A binder for this site on an mRNA interferase from the Parcubacteria group faced a mixed chemical problem: it had to cover hydrophobic side chains while satisfying the charges and backbone groups among them. All structures and binding outcomes below came from computation, and none from experiment.

Target sequence: MRTSRIPSRGDIVRVTFHPTRGHEQTGMRPAVVVSHKEFNEKCGLAIVVPITSKIKGYSNEVTIASKHVRGVALTAHVRSIDWKDRQVVFVGECPLPALRSIQEMLVSYIESEV

Starting minibinder sequence: SLFKGMSRKQMRRRVAQILKHIGRRILERYFPPEEVEEVADAIELDEDVEEALEDISDEEWEVMVKMLKEMLGLQ

Computed backbone of the complex, before any changes:
Amino acid sequence: MRTSRIPSRGDIVRVTFHPTRGHEQTGMRPAVVVSHKEFNEKCGLAIVVPITSKIKGYSNEVTIASKHVRGVALTAHVRSIDWKDRQVVFVGECPLPALRSIQEMLVSYIESEV
Amino acid sequence: SLFKGMSRKQMRRRVAQILKHIGRRILERYFPPEEVEEVADAIELDEDVEEALEDISDEEWEVMVKMLKEMLGLQ
Repeated sequence: MRTSRIPSRGDIVRVTFHPTRGHEQTGMRPAVVVSHKEFNEKCGLAIVVPITSKIKGYSNEVTIASKHVRGVALTAHVRSIDWKDRQVVFVGECPLPALRSIQEMLVSYIESEV
Repeated sequence: SLFKGMSRKQMRRRVAQILKHIGRRILERYFPPEEVEEVADAIELDEDVEEALEDISDEEWEVMVKMLKEMLGLQ
């Protein structure tokens, strides 16, 4: 019996992204799901922030340290994926402080408040 | 819902525009302008959204904020 997991806010997943113009580095990559489950189910999308082990120390990186994934979330690389048309593999849950930091950055950069 | 009445294709396009705009704002905040395009090239995977948003009105920006909050399940 196959159980489909709907991507849920706070999930760390592995998913295939489309190739960049740089080519050929397209394998499955870890990402944090930041959109809530109801939106993802209804719209067939998930909004994700990629995680990389290539830490550069930029202040827009959010550290991810979990049992299954270690690296930084690249908030500037936020994107949508069509999770119904792609293979999406649940890995674990993003630590709550990191999830909060990601969401705050995304919201703060669209809101104009001090 | 601000997405009500949109086809799935329209919704995907609108979501992609919002996310590209947010990502570009973050890049512009944290990177020198001359580097932003190089870093942005590493981001783009969304072939149906190409337009850089240059003259976004305050009203359009507020709609984008509300849409983001809906997508994230925030108030």

Each design made paired substitutions in the template, meaning the best binder so far, initially the starting one. Substituted residues always belonged to the binder, and the partners they touched to the target.

The first design combined p.Leu45Phe and p.Val65Asn. Leu45 had packed on target Thr20 and Arg79, and Val65 on Ile110 and Glu111. Owing to the pair, the modelled complex weakened. Phe45 only grazed His77 and Arg79, while Asn65 kept Ile110 and hydrogen-bonded to its backbone. The rigid ring may have fitted less well than leucine.

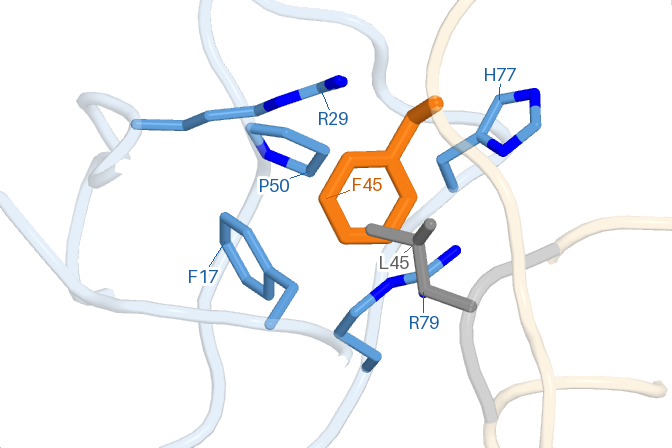
The p.Leu45Phe site near target His77 and Arg79, with the old binder laid onto the new pose, the old side chain gray, the new orange and target residues blue. Here and below, any dashes link polar atoms that lie close in one sampled model; some don't hold up in repeat predictions, and the text doesn't count them.

Next came p.Leu19Met and p.Ala42Glu. Leu19 had rested on target Val78, Arg79 and Ser80; Ala42 had no steady partner. Modelled in complex, this variant seemed a stronger binder and became the template. Met19 kept Val78 and Arg79, while Glu42 reached Lys54 and formed a salt bridge with Lys56. Methionine's flexibility or the new charge pairing could have helped.

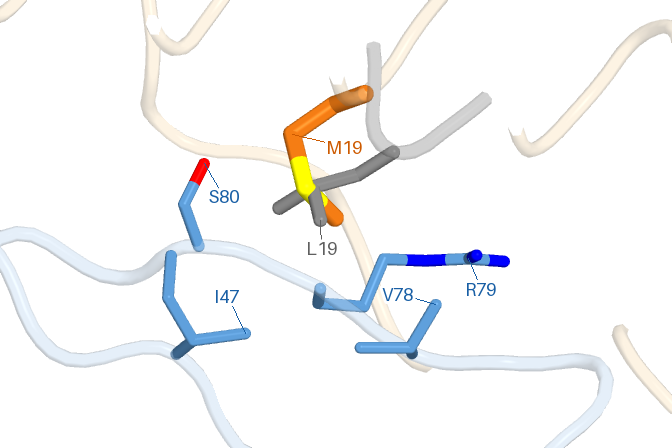
The p.Leu19Met site beside target Ile47, Val78, Arg79 and Ser80.

With p.Leu45Lys and p.Asp48Ser, the design altered Leu45, whose backbone had hydrogen-bonded to target Arg79, and Asp48, which had engaged Ser80 through Asp82 and paired with Arg86. Bearing these substitutions, the binder was predicted to bind far less strongly. No reliable pose emerged. Removing an acid and adding a base near arginines was plausibly unfavorable.

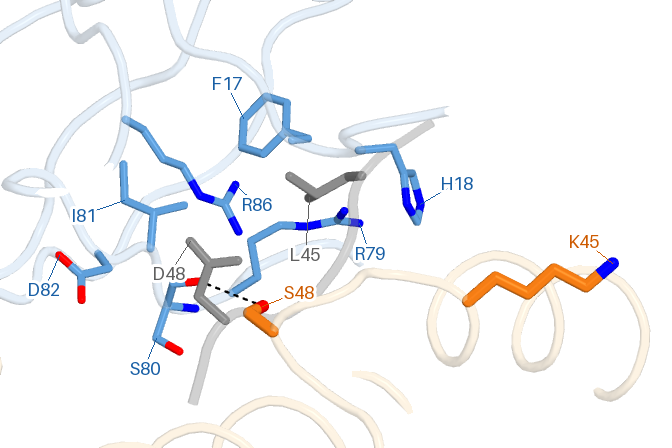
The p.Leu45Lys and p.Asp48Ser sites with target Arg79, Asp82 and Arg86.

In the design with p.Glu42Met and p.Met64Val, Glu42 had contacted target Lys54 and Lys56, and Met64 had lain against Ile110. Once both were replaced, the predicted grip was far looser than the template's. Met42 touched Tyr58 instead, and Val64, perhaps too short, had no steady contact. Binder Met11 also lost target Phe39 and Lys42.

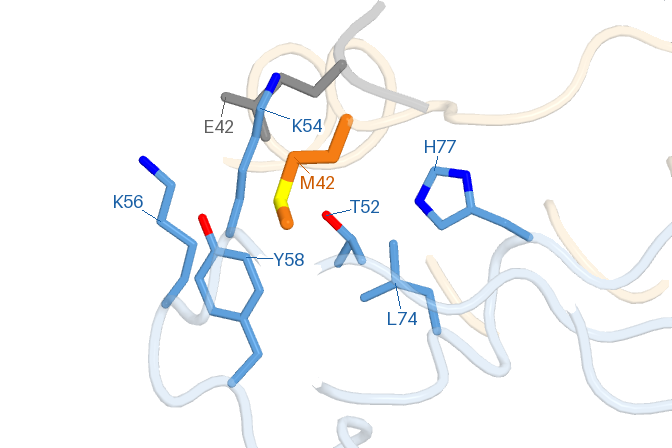
The p.Glu42Met site near target Lys54, Lys56 and Tyr58.

Another design paired p.Arg12Tyr with p.Glu47Leu. Arg12 had bonded to the target Cys43 backbone, packed on Leu45 and bridged to Asp82; Glu47 had touched Arg79 and hydrogen-bonded to Ser80. With these changes, the computed complex weakened greatly. Its pose was too uncertain to read, but neither replacement could supply the original charge.

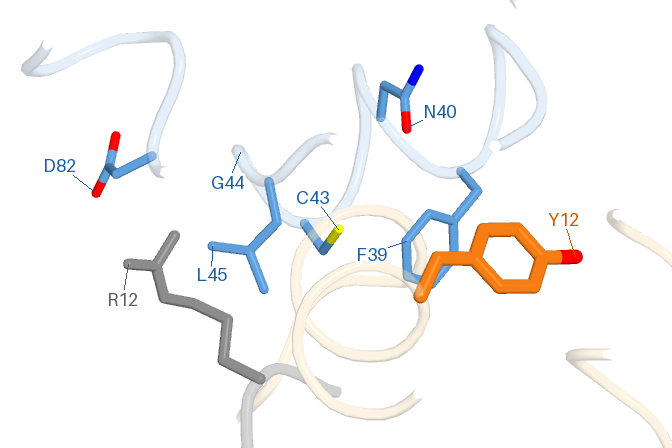
The p.Arg12Tyr variant laid onto the earlier pose, near target Cys43, Leu45 and Asp82.

The substitutions p.Val15Ile and p.Leu72His followed. Val15 had packed on target Phe39 and Leu45; Leu72 had packed on Val34 and Leu106, its backbone bonding to Arg9. The modelled variant appeared a much weaker binder. Ile15 kept its partners, but His72 moved to Gln103 and Glu104, suggesting that a polar ring suited the hydrophobic patch poorly.

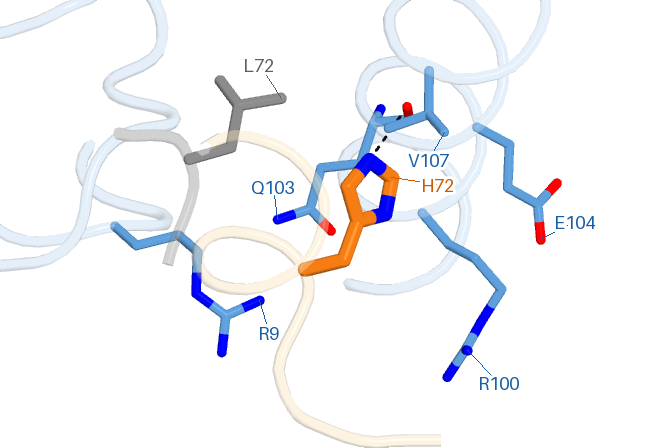
The p.Leu72His site near target Gln103 and Glu104, with the old binder laid onto the new pose.

Then came p.Ala40Ser and p.Lys69His. Ala40 had brushed target His77, while Lys69 had packed on Val107 and paired with Glu111. Carrying both, the binder was expected to bind less strongly. Ser40 found no stable partner, and His69 made only a hydrogen bond to Glu111, probably a poor exchange for lysine's reach and charge.

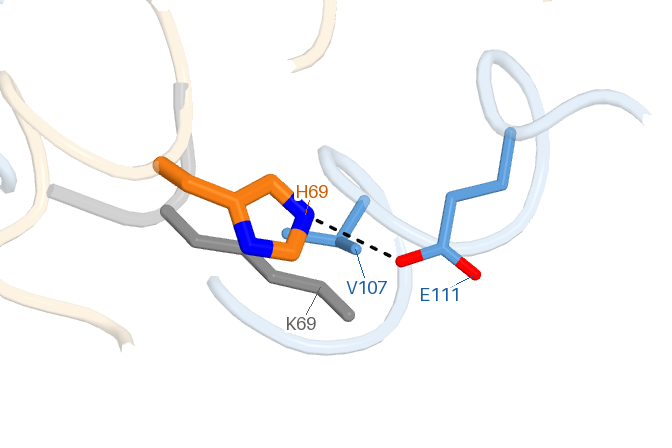
The p.Lys69His site beside target Val107 and Glu111.

The next design carried p.Phe31Leu and p.Glu42Ile. Phe31 had touched target Tyr58, Asn60 and Ala76, and Glu42 the lysines at 54 and 56. Once these were made, the predicted grip roughly matched that of the template, which was retained. The pose shifted, leaving Leu31 on Ala76 and Ile42 on Thr20. The Lys56 salt bridge thus seemed dispensable in this setting.

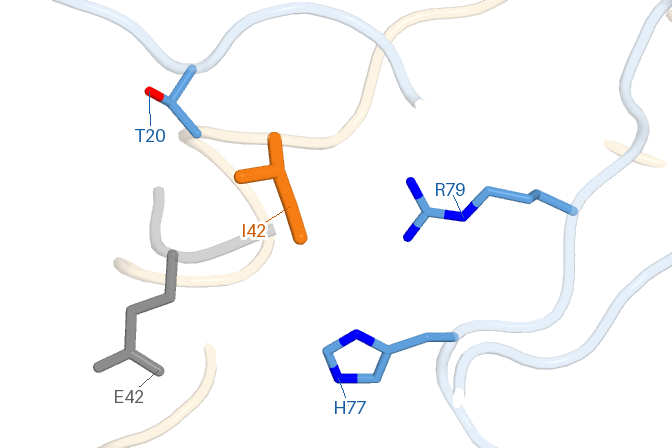
The p.Glu42Ile site near target Thr20, with the old binder laid onto the new pose.

The pair p.Met19Leu and p.Leu45Ile replaced a methionine lying on target Val78 and Arg79 and a leucine backbone-bonded to Arg79. As a result, the modelled complex weakened. Leu19 regained Ser80, but Ile45 lost steady contact, and binder Asp46 and Glu47 lost hydrogen bonds. Branching close to the backbone at 45 may have disturbed this stretch, though the reversion at 19 could also have contributed.

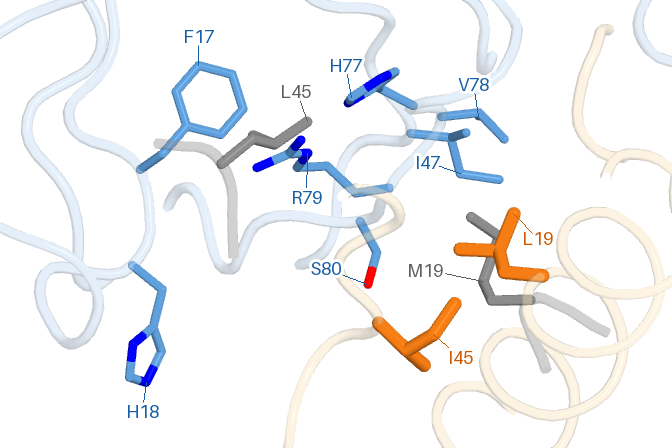
The p.Met19Leu and p.Leu45Ile sites around target Val78, Arg79 and Ser80.

With p.Glu35Tyr and p.Leu72Asn, the design changed a glutamate that had skimmed target Tyr58 and the leucine on Val34 and Leu106. In the model, this variant looked a far weaker binder. Tyr35 gained hydrogen bonds to Asn60 and His77, but Asn72 held nothing steadily. The loss of hydrophobic packing apparently outweighed those gains.

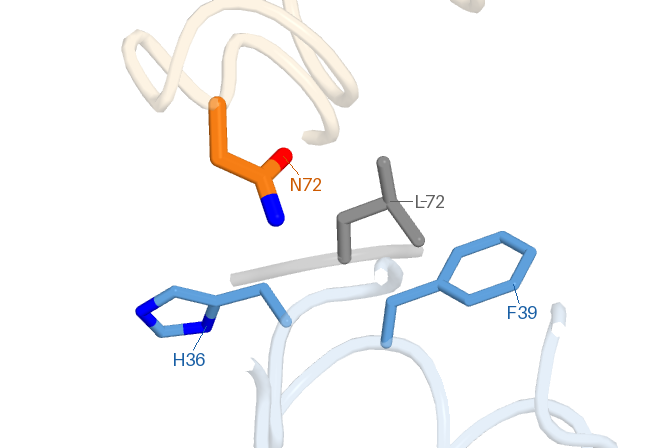
The p.Leu72Asn site near target His36 and Phe39, with the old binder laid onto the new pose.

Next were p.Arg8Gln and p.Tyr30Val. Arg8 had packed on and hydrogen-bonded to target Cys43, close to the like-charged Lys84; Tyr30 had packed on Tyr109. Bearing these substitutions, the binder was predicted to bind more strongly, and it became the template. Gln8 kept Cys43 and bonded to the Lys42 backbone, while Val30 touched Asn60, Ala76 and Tyr109. Reduced repulsion or a closer fit of the smaller valine might explain the gain.

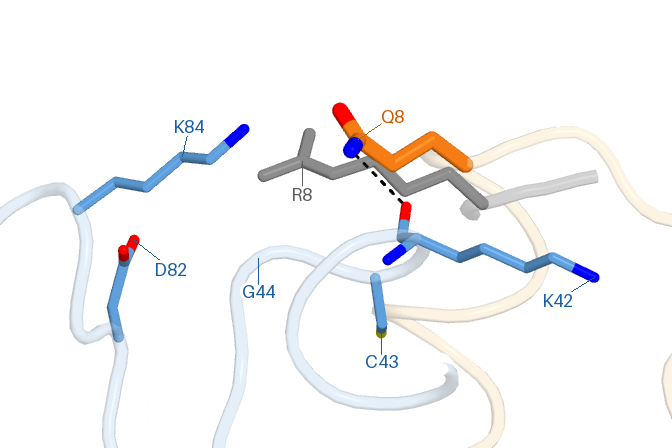
The p.Arg8Gln site among target Lys42, Cys43 and Lys84.

The design with p.Phe31Trp and p.Leu72Phe enlarged residues that had rested on target Tyr58 and Val34, respectively. Once both were in place, the computed grip was looser than the template's. Yet Trp31 reached Asn60, Ala76 and His77, and Phe72 added Ile47, Gln103, Leu106 and Val107. These contacts did not explain the decline, although binder Leu27 and Val30 lost target Ala76, possibly through crowding.

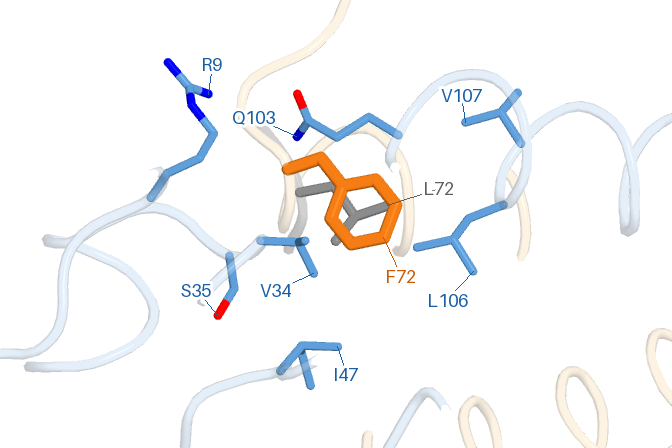
The p.Leu72Phe site among target Val34, Ile47, Gln103, Leu106 and Val107.

Then p.Gln8Lys accompanied p.Val65Leu. Gln8 had engaged target Lys42 and Cys43, and Val65 had packed on Ile110. With this pair, the modelled complex held about as before, and the template stayed. Leu65 kept Ile110; Lys8 lost the hydrogen bond and restored a positive charge near Lys84. That repulsion therefore seemed minor, unless other changes offset it.

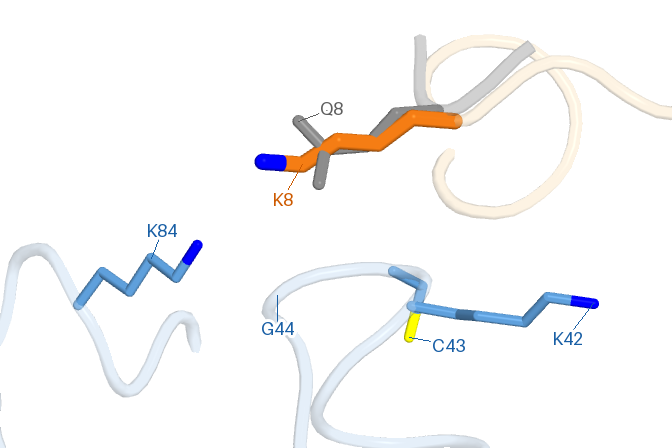
The p.Gln8Lys site near target Cys43 and Lys84.

The substitutions p.Met19Glu and p.Arg29Tyr came next. Met19 had covered target Ile47, Val78 and Arg79, while Arg29 had scarcely reached Tyr109. Modelled with the target, the variant seemed a much weaker binder. Tyr29 packed on Tyr109 and Ser112; Glu19 hydrogen-bonded to Ser80 but left Ile47 and Val78. Placing a carboxylate beside those hydrophobic residues was probably costly.

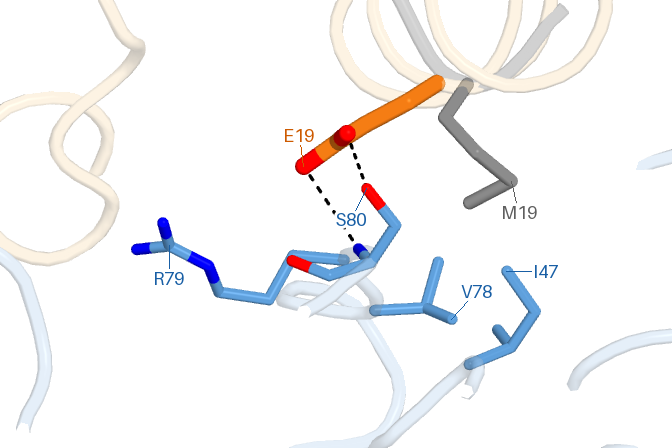
The p.Met19Glu site beside target Ile47, Val78, Arg79 and Ser80.

Another design joined p.Ile43Glu and p.Lys69Asn. Ile43 had packed on target His77; Lys69 had touched Ile110 and paired with Glu111. So substituted, the binder was expected to bind far less strongly. The model settled on no dependable pose. Charging a packing residue, removing a salt bridge, or both could have been responsible.

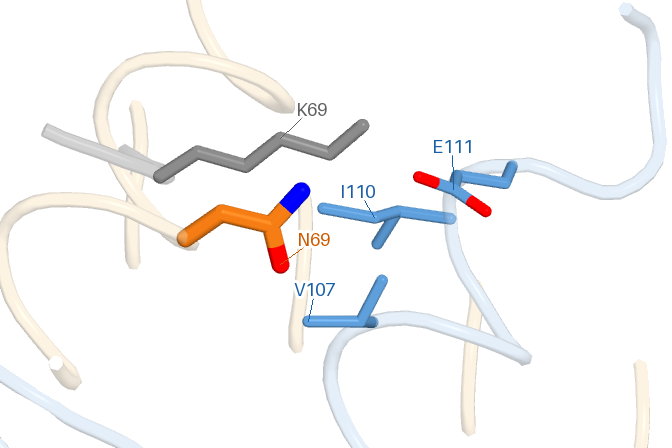
The p.Lys69Asn site with target Val107, Ile110 and Glu111.

The substitution p.Arg12Tyr returned, now with p.Glu42Leu. Arg12 had engaged target Cys43, Gly44, Leu45 and Asp82, and Glu42 had paired with Lys56. Once both were made, the predicted grip was much looser than the template's. In a shifted pose, Tyr12 lay on Phe39 and Cys43, and Leu42 grazed Arg79. Since position 42 had tolerated isoleucine, losing the arginine was the likelier cause.

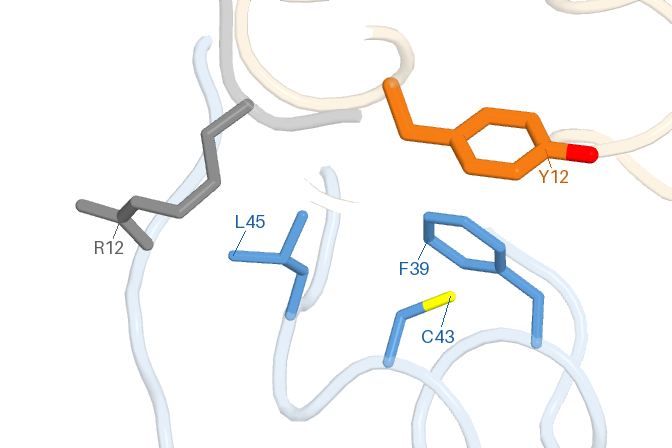
The p.Arg12Tyr site near target Phe39, Cys43 and Leu45, with the old binder laid onto the new pose.

With p.Phe3Tyr and p.Glu70Tyr, the design changed Phe3, which had packed on target Phe39, and Glu70, whose backbone had bonded to His36. Owing to these substitutions, the computed complex weakened. Tyr3 had no lasting contact, Tyr70 only brushed Phe39, and binder Met11 lost that ring too. Poorer coverage of Phe39 was a plausible reason.

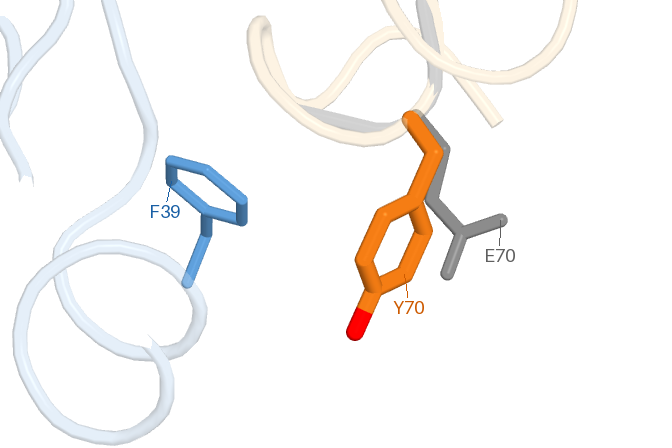
The p.Glu70Tyr site beside target Phe39.

The pair p.Phe31Tyr and p.Leu68Phe altered residues that had packed on target Tyr58 and Ile110, respectively. The modelled variant appeared a stronger binder and became the template. Tyr31 packed on and hydrogen-bonded to His77, while Phe68 kept Ile110, which binder Ile22 now also reached. The added hydroxyl, fuller packing around Ile110, or both may have helped.

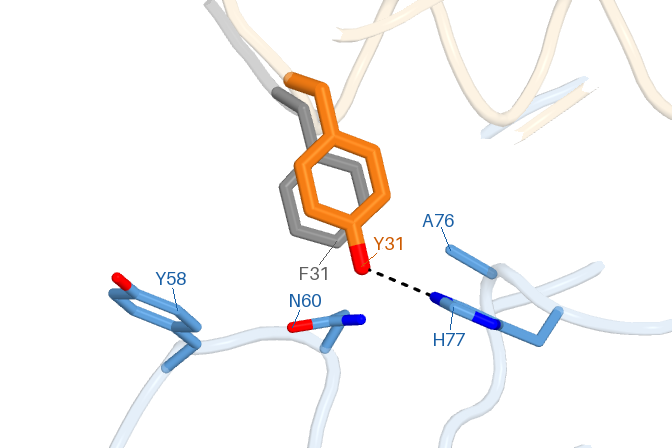
The p.Phe31Tyr site among target Tyr58, Asn60, Ala76 and His77.

This design was the best overall, with a confidently modelled interface and far better predicted binding than the start. It carried p.Arg8Gln, p.Leu19Met, p.Tyr30Val, p.Phe31Tyr, p.Ala42Glu and p.Leu68Phe, none of them tested alone.

Final sequence: SLFKGMSQKQMRRRVAQIMKHIGRRILERVYPPEEVEEVADEIELDEDVEEALEDISDEEWEVMVKMFKEMLGLQ

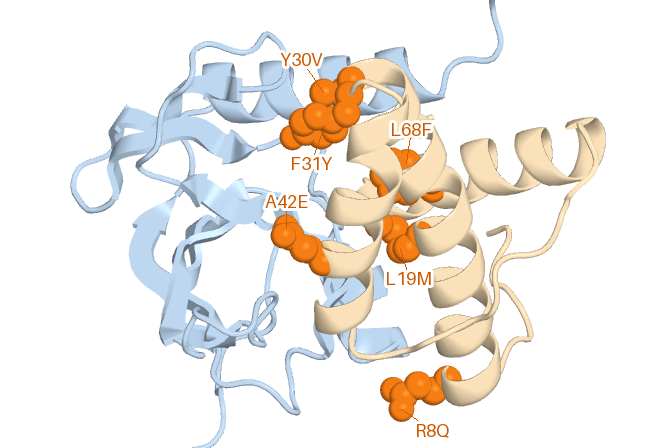
The final complex, with the target pale blue, the binder pale orange and side chains differing from the start as orange spheres.

The predictions favored hydrophobic cover over the target's nonpolar patches: binder Phe3, Met11 and Val15 on target Phe39, Met19 on Ile47 and Val78, Leu72 on Val34, and Ile22, Trp61, Val65 and Phe68 around Ile110. They also favored a small hydrophobic residue at binder position 30, with Tyr31 and Ile43 against target His77. Complementary charges completed the interface: binder Arg12 with target Asp82, Asp46 and Asp48 with Arg86, and Lys69 with Glu111.

Binder positions 8 and 42 appeared more forgiving. As far as paired substitutions could show, the changes to avoid were polar side chains at 19, 43 or 72, removing the charge at 12, 47, 48 or 69, shortening Met64, and replacing Leu45. Extra contacts from a larger ring did not by themselves guarantee stronger predicted binding.